Researcher: The target is a bacterial four-helix bundle protein: MEKNKINNEPSRSRADELEERLIDFAVRIIKLSSCLPKTPAGKHTAGQILRSGTSPAPNYGEARGAESHADFVHKVRIVLKELNETSIWLRVIERSRILKPELLTEIIQENNELCRIFTASLATARKGKQ

The starting antibody Fv is: VH: EVQLVQSGAEVKKPGESLKISCKGSGYTFSSTTIGWVRQMPGKGLEWMGDIYGRKSVTYYSEKFKVQVTISADKSISTAYLQWSSLKASDTAMYYCARTEGPGRPAFDYWGQGTLVTVSS VL: DIVMTQTPLSLSVTPGQPASISCRSSQSLEGIDDRQILHWYLQKPGQSPQLLIYEASNRFEGVPDRFSGSGSGTDFTLKISRVEAEDVGVYYCMQTLLFPLTFGQGTKVEIK

This is the structural model for those sequences.
Amino acid sequence: MEKNKINNEPSRSRADELEERLIDFAVRIIKLSSCLPKTPAGKHTAGQILRSGTSPAPNYGEARGAESHADFVHKVRIVLKELNETSIWLRVIERSRILKPELLTEIIQENNELCRIFTASLATARKGKQ
Amino acid sequence: EVQLVQSGAEVKKPGESLKISCKGSGYTFSSTTIGWVRQMPGKGLEWMGDIYGRKSVTYYSEKFKVQVTISADKSISTAYLQWSSLKASDTAMYYCARTEGPGRPAFDYWGQGTLVTVSS
Amino acid sequence: DIVMTQTPLSLSVTPGQPASISCRSSQSLEGIDDRQILHWYLQKPGQSPQLLIYEASNRFEGVPDRFSGSGSGTDFTLKISRVEAEDVGVYYCMQTLLFPLTFGQGTKVEIK
């Protein structure tokens, strides 16, 4: 009986949950982009947030299948960078006075929480290897 | 208990200024929205504008944007609707209403209304 | 601007009979998380508007279960299963998805 097998089961379950959470976030971003006006500014903003907000999920999926530690760290760094960009676009949307702001509070909060999770994940990964 | 209490009815002449108030109680005023709604005599409801959150960010209907000013004094849980120069066409009932907060975009509680009459 | 169109504009209902009010928006009111950002209000004679239904189908606290809301996208319905004398007034739908926020024209409900 190997200790590593027991220790890996909760981590795998958490990784599955985190991937699902990123997929749900991507779906919410798709719906948000659909709510934006069809003006040139609204179309630009919708396109940008759609790109950045739907990218974390597939990049995390690739990180989970990484062939090396360096590849894992690289993919998780991309996840975090895209979440940070999405945060900026959410702030742009909020300040543009397009949507009633109560509607943005929950997705902004989730974006921030995901940023914190991946910041911590990168910190842990850097301690483990170089 | 959530309450919104508005200032009393006003009788004014064209050209006069006016500031009416909406005082909230029974909840945390600073984290919510106060919206202002006009109802002209015998007519429906018209949204005029919102004031939102701790930073008092304002949102205006284009129809009312240059005609009124929306403000708040969070230290006394009060929102205001203000005209610099009233017109006879401003004669209406004015309501304030609030949202509960994050994730809740509906106006749930309403003030009793302030009747503003502008006549020469 | 999102235009909200109510039909009918007036209803005369025998007490105890059902009533149905339609609200149509000029564009989808689906927000984030499959929510429908459409609300129903009743303004009784001489009173402030009061919230009945929020987000298409959720009854506000204290609202009798004879009131129900349904619909999605651009088409919404308020139903009163058995109209009572206290239900008289003007019913409004309102969207709070996009600025400017907009109401329907109102539906006056009377007892005959």
């Amino acid at each position: 009986m190997e200790k590593n097998k027991i220790n890996n089961e909760p981590s795998r379950s958490r990784a599955d949950e985190l991937e699902e959470r990123l997929i749900d976030f991507a779906v919410r971003i798709i719906k948000l982009s659909s709510c934006l006006p069809k003006t040139p500014a609204g179309k630009h903003t919708a396109g940008q947030i759609l790109r950045s907000g739907t990218s974390p999920a597939p990049n995390y999926g690739e990180a989970r299948g990484a062939e090396s530690h360096a590849d894992f760290v690289h993919k998780v760094r991309i996840v975090l960078k895209e979440l940070n960009e999405t945060s900026i676009w959410l702030r742009v949307i909020e300040r543009s006075r397009i949507l009633k702001p109560e509607l943005l509070t929950e997705i902004i909060q989730e974006n921030n929480e995901l940023c914190r999770i991946f910041t911590a994940s990168l910190a842990t990964a850097r301690k483990g290897k170089q | 208990e959530v309450q919104l209490v508005q200032s009393g009815a006003e009788v004014k002449k064209p050209g006069e200024s006016l500031k009416i108030s909406c005082k909230g109680s029974g909840y945390t005023f600073s984290s919510t929205t106060i919206g202002w709604v006009r109802q002209m005599p015998g007519k429906g409801l018209e949204w005029m504008g919102d004031i939102y959150g701790r930073k008092s960010v304002t949102y205006y209907s284009e129809k009312f944007k240059v005609q009124v000013t929306i403000s708040a004094d969070k230290s006394i849980s009060t929102a205001y609707l203000q005209w610099s120069s009233l017109k006879a066409s401003d004669t209406a009932m004015y309501y304030c209403a609030r949202t509960e907060g994050p994730g809740r975009p509906a106006f749930d509680y309403w003030g009793q209304g302030t009747l503003v009459t502008v006549s020469s | 601007d999102i235009v909200m169109t109510q039909t009918p504009l007036s209803l005369s209902v025998t007490p105890g009979q059902p009533a149905s009010i339609s609200c149509r928006s000029s564009q989808s009111l689906e927000g984030i998380d499959d929510r429908q950002i459409l609300h129903w209000y009743l303004q009784k004679p001489g009173q402030s508007p009061q919230l009945l239904i929020y987000e298409a189908s959720n009854r506000f606290e204290g609202v009798p279960d004879r009131f129900s809301g349904s619909g999605s996208g651009t088409d919404f319905t308020l139903k009163i299963s058995r109209v009572e004398a206290e239900d008289v007034g003007v019913y409004y739908c309102m969207q709070t998805l996009l600025f400017p926020l907009t109401f329907g024209q109102g539906t006056k409900v009377e007892i005959k």

Where do they meet?

Modeller: Mainly at the target's R97–K100 loop and the following helix, P101–I107, with R28, K31, L32 and C35 alongside. Antibody residues carry HC or LC for heavy or light chain, unprefixed residues are the target's, and numbering is sequential along each chain. All structures and effects here are computed predictions, plausible but untested.

Researcher: What about HC T99I/F107Y with LC G31Y/D34G? HC T99 hydrogen-bonds to E102, HC F107 grazes K100, LC G31 grazes K31 and C35, and LC D34 forms a salt bridge with K31.

Modeller: This variant is predicted to diminish binding sharply. LC Y31 gains a hydrogen bond to the L103 backbone, but those E102 and K31 bonds disappear, as do salt bridges to R28 and E106. The polar losses probably outweigh the gain.

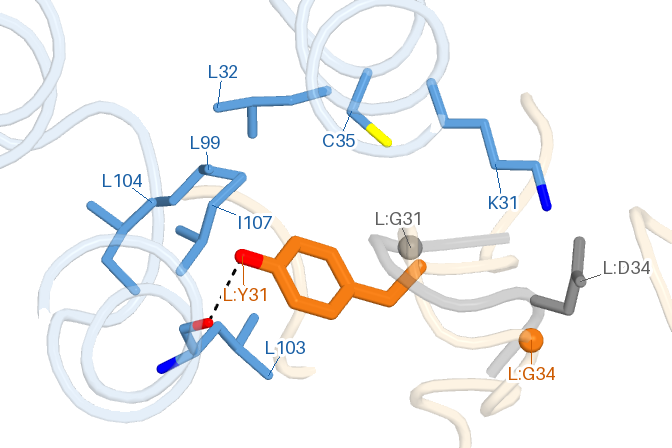
LC G31Y/D34G near target K31, C35 and L103, with old side chains gray, new ones orange and target residues blue. Throughout, dashed lines are the polar contacts of just the one model drawn; a bond that most other predictions lack is treated as absent in the text.

Researcher: And HC D50Y with LC D34G? The aspartates pair with K100 and K31, respectively.

Modeller: Predicted binding falls steeply. No reliable pose emerges, so contacts cannot explain why, though removing two partners for target lysines is a plausible cause.

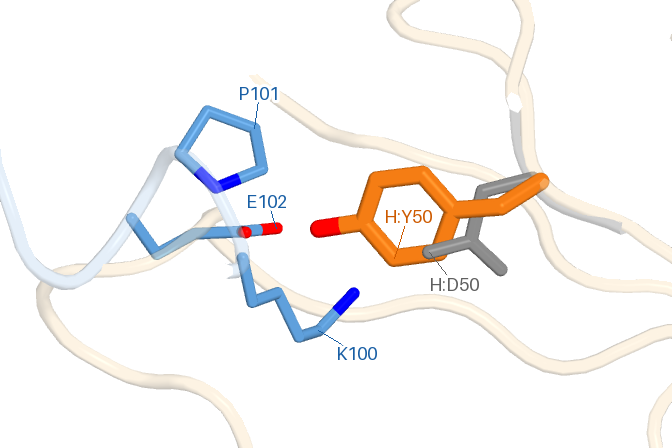
HC D50Y laid onto the parent's pose, near target K100, P101 and E102.

Researcher: HC P105 rests against K100 and L103. What does HC P105E do?

Modeller: It is expected to diminish binding greatly. The new residue makes a backbone hydrogen bond to K100 and still touches L103, but the salt bridges from HC D50 to K100 and LC R35 to E106 break. An extra acid may upset the charge pairing here.

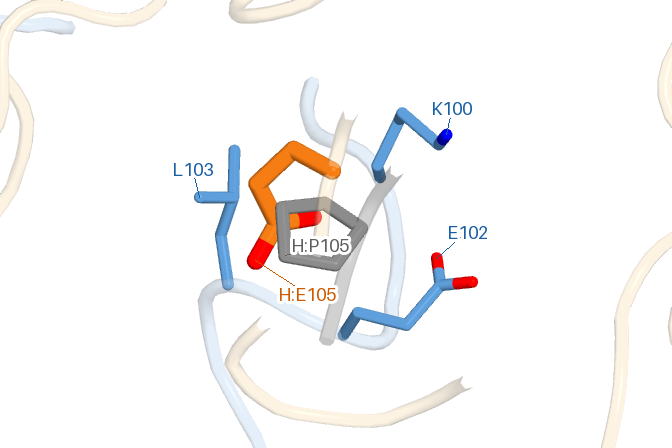
HC P105E beside target K100, E102 and L103.

Researcher: Take HC T33P/Y52D with LC D33L/L101I. HC T33 hydrogen-bonds to E102, HC Y52 covers P101 and E102, LC D33 pairs with R28, and LC L101 touches K100.

Modeller: Together they diminish modelled binding severely. HC P33, LC L33 and LC I101 retain only packing, while HC D52 hardly reaches P101. Losing polar bonds and aromatic cover probably costs more than a new salt bridge from HC K55 to E94 repays.

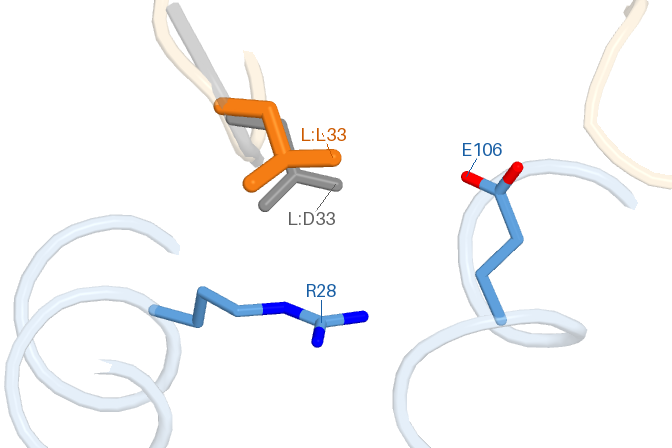
LC D33L with target R28 and E106.

Researcher: How about HC Y52N/Y59W with LC D34Y/T96W? The HC tyrosines cover R97, P101 and E102, LC D34 pairs with K31, and LC T96 touches K100.

Modeller: A large loss of binding is predicted. Both tryptophans and LC Y34 pack against the target, but HC N52 disengages, and HC T99 and HC G103 lose their hydrogen bonds to E102. That loosened grip may be responsible.

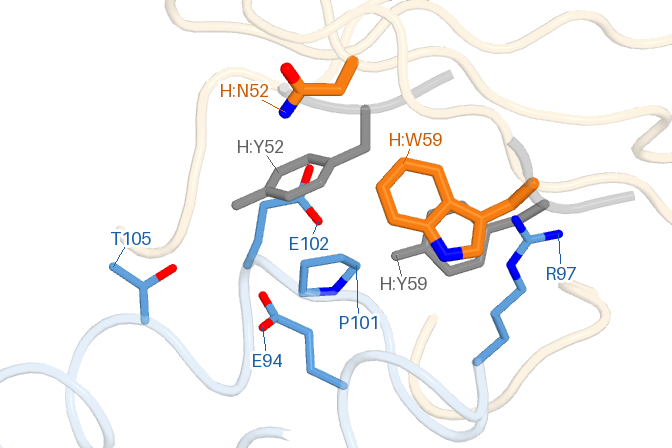
HC Y52N/Y59W near target R97, P101 and E102.

Researcher: LC L98 lies against I98 and L99. What happens with LC L98R?

Modeller: It is predicted to boost binding, and this variant becomes the parent. Arginine keeps both contacts and hydrogen-bonds to the C35 backbone. Its long stem apparently substitutes for leucine while its tip adds a polar anchor.

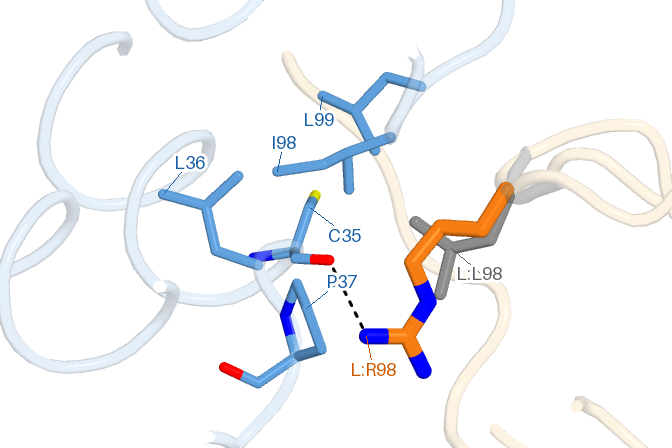
LC L98R among target C35, I98 and L99.

Researcher: And LC D33W/F99D? LC D33 pairs with R28, while LC F99 bonds backbone to backbone with I98 and covers L99, K100 and P101.

Modeller: Computed binding diminishes drastically, with no dependable pose to inspect. Aspartate seems a poor replacement for a ring lying across the loop, but either mutation could be responsible.

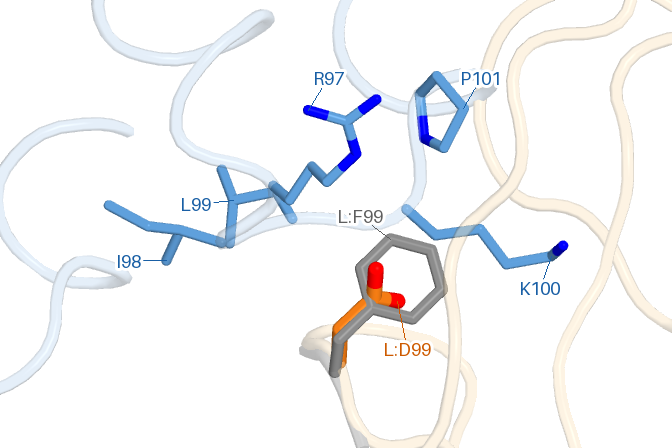
LC F99D laid onto the parent's pose, beside target R97 through P101.

Researcher: What about LC F99Y at that same spot, with HC P102L, where proline touches T105?

Modeller: The pair is predicted to diminish binding. Tyrosine preserves the loop contacts, but leucine only skims T105, and bonds from HC G103 to E102 and LC R35 to E106 vanish. Proline's rigidity may help shape CDR-H3.

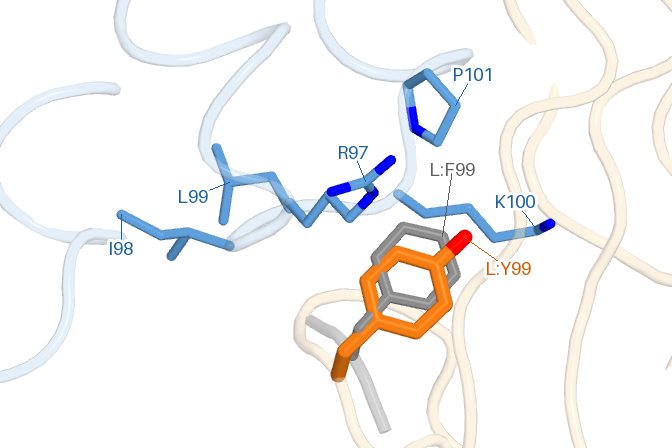
LC F99Y against target R97 through P101.

Researcher: Consider HC G103K/F107Y. The glycine shares a backbone hydrogen bond with E102, and the phenylalanine brushes K100.

Modeller: This boosts predicted binding, so both mutations enter the parent. HC K103 trades the backbone bond for a salt bridge with E106, HC Y107 makes no lasting contact, and HC T99 switches its hydrogen bond to K100. The new charge pair is a likely contributor, though no variant isolates it.

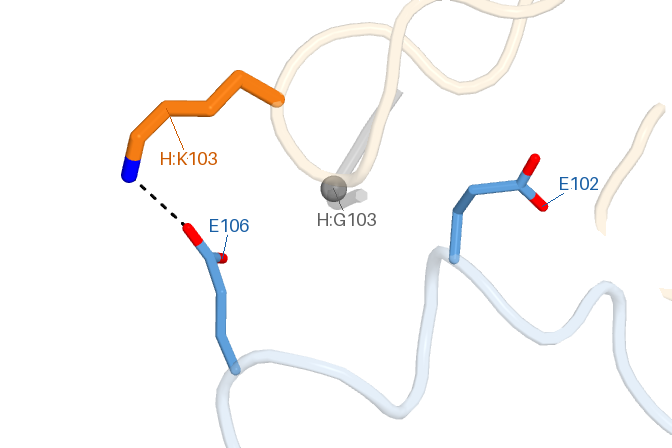
HC G103K near target E102 and E106.

Researcher: What of HC G53L/R54T with LC G31Y/R98L? Neither HC residue steadily touches the target, LC G31 grazes K31 and C35, and LC R98 now rests on P37 and L99.

Modeller: A boost in binding is predicted, and all four carry forward. LC Y31 nestles against L32, C35, L99 and L103 and hydrogen-bonds to the L103 backbone. LC L98 returns to I98 and L99, while LC D33 loses its bridge to R28. Covering that hydrophobic patch plausibly helps, but LC G31Y also appears in the first variant, so accompanying mutations matter.

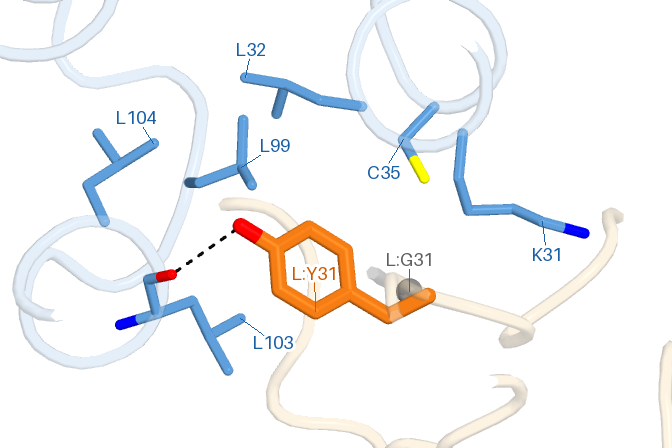
LC G31Y among target L32, C35, L99 and L103.

Researcher: And HC Y59W alone, where tyrosine leans on R97 and P101?

Modeller: Predicted binding is essentially unchanged, and the parent stays. Tryptophan touches the same residues, suggesting either aromatic ring suffices.

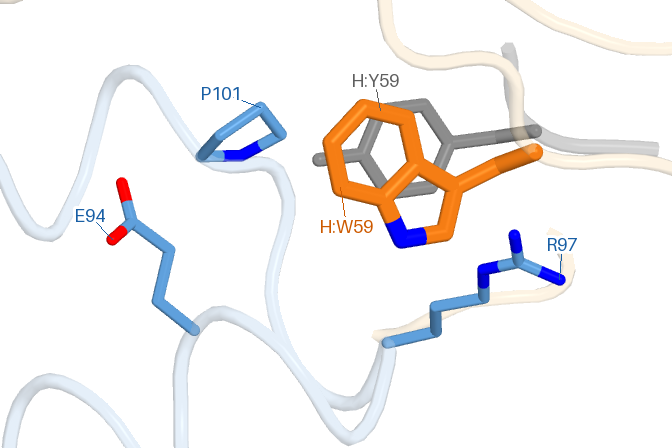
HC Y59W with target E94, R97 and P101.

Researcher: How does HC G101F with LC L101Y fare? The old residues lightly touch E102 and K100, respectively.

Modeller: It is expected to diminish binding. Phenylalanine reaches P101 and E102, and tyrosine hydrogen-bonds to K100, but HC D50 and HC T99 lose their bonds to K100, and HC T33 its bond to E102. The added bulk may displace better partners.

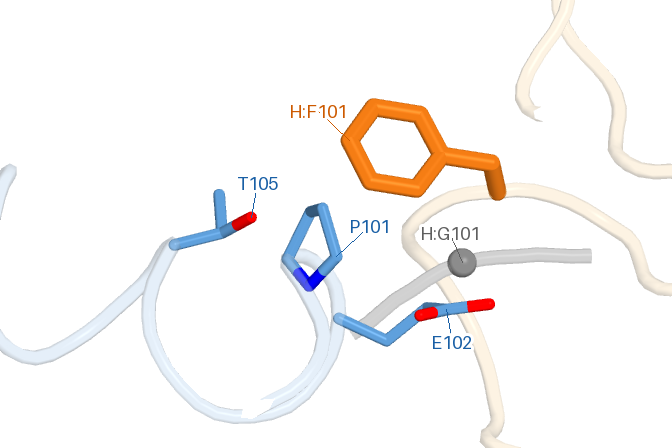
HC G101F beside target P101, E102 and T105.

Researcher: Take HC T99E with LC I32Y/T96Y/L98M. HC T99 bonds to K100 and touches E102. LC I32 meets R28, LC T96 meets K100, and LC L98 meets I98 and L99.

Modeller: Modelled binding drops steeply. HC E99 and LC Y96 bond to K100, LC Y32 bonds to R28, and LC M98 keeps L99. However, the glutamate sits near E102, and bonds from HC T33 to E102 and HC K103 to E106 break. Repulsion and crowding may outweigh the added contacts.

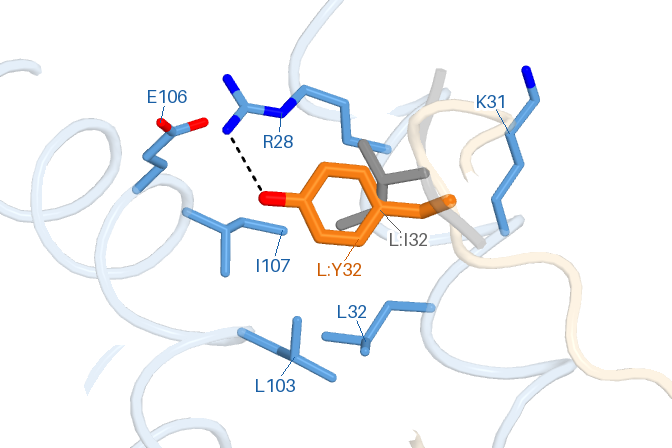
LC I32Y near target R28, K31, L32 and I107.

Researcher: What about HC P105I with LC L98V? Proline touches K100 and L103, and leucine touches I98 and L99.

Modeller: Binding is predicted to hold about level, so the parent remains. Isoleucine keeps proline's contacts and adds E102, while the shorter valine scarcely reaches its partners. Small gains and losses may cancel.

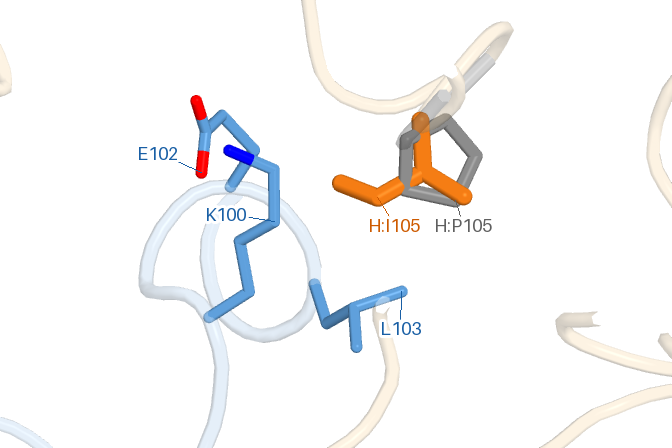
HC P105I against target K100, E102 and L103.

Researcher: And HC D50N with LC D34G? HC D50 pairs with K100, while LC D34 now only brushes K31.

Modeller: They are predicted to diminish binding greatly. Asparagine hardly reaches K100, glycine has no stable contact, and HC T99 releases K100 and E102. Since asparagine is about aspartate's size, the missing charge is a likely cause, although both HC D50 variants also carry LC D34G.

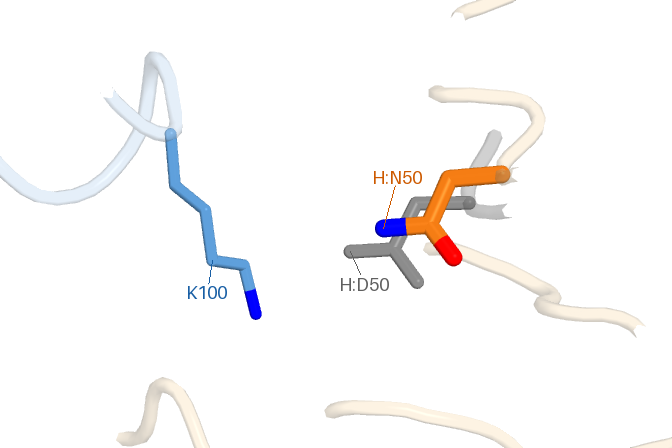
HC D50N beside target K100.

Researcher: Which design comes out best overall?

Modeller: The current parent, which carries HC G53L/R54T/G103K/F107Y and LC G31Y and is predicted to bind far better than the start: VH: EVQLVQSGAEVKKPGESLKISCKGSGYTFSSTTIGWVRQMPGKGLEWMGDIYLTKSVTYYSEKFKVQVTISADKSISTAYLQWSSLKASDTAMYYCARTEGPKRPAYDYWGQGTLVTVSS VL: DIVMTQTPLSLSVTPGQPASISCRSSQSLEYIDDRQILHWYLQKPGQSPQLLIYEASNRFEGVPDRFSGSGSGTDFTLKISRVEAEDVGVYYCMQTLLFPLTFGQGTKVEIK

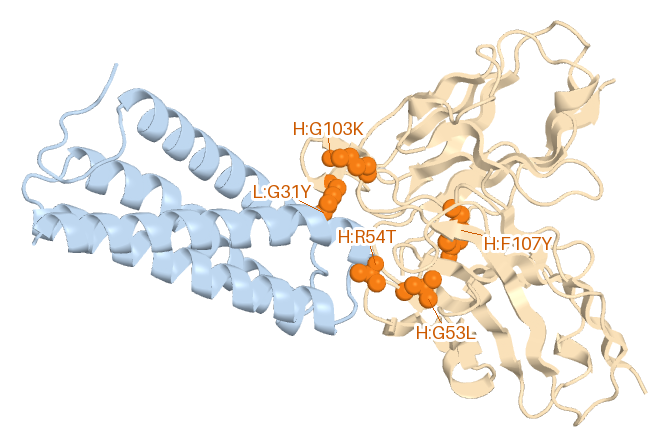
The final complex, with the target pale blue, the antibody pale orange and side chains differing from the start as orange spheres.

Researcher: So what does this target want from a binder?

Modeller: The predictions favor a polar center: an acid at HC D50 for K100, small hydroxyl side chains at HC T33 and HC T99 for E102 and K100, and a positive charge at HC K103 for E106. Around it they favor aromatic rings, with HC Y52, HC Y59 and LC F99 surrounding P101, and LC Y31 on the hydrophobic patch by L103. Backbone bonds from LC L97 and LC F99 hold the target's loop. Nonpolar residues suit HC position 105, and LC position 98 accepts leucine or arginine.

They disfavor extra acids near E102, bulk that crowds K100, and small polar replacements for those rings. Most of these preferences are inferred from combined mutations, but the pattern suggests that extra contacts seldom repay breaking up the network around K100 and E102.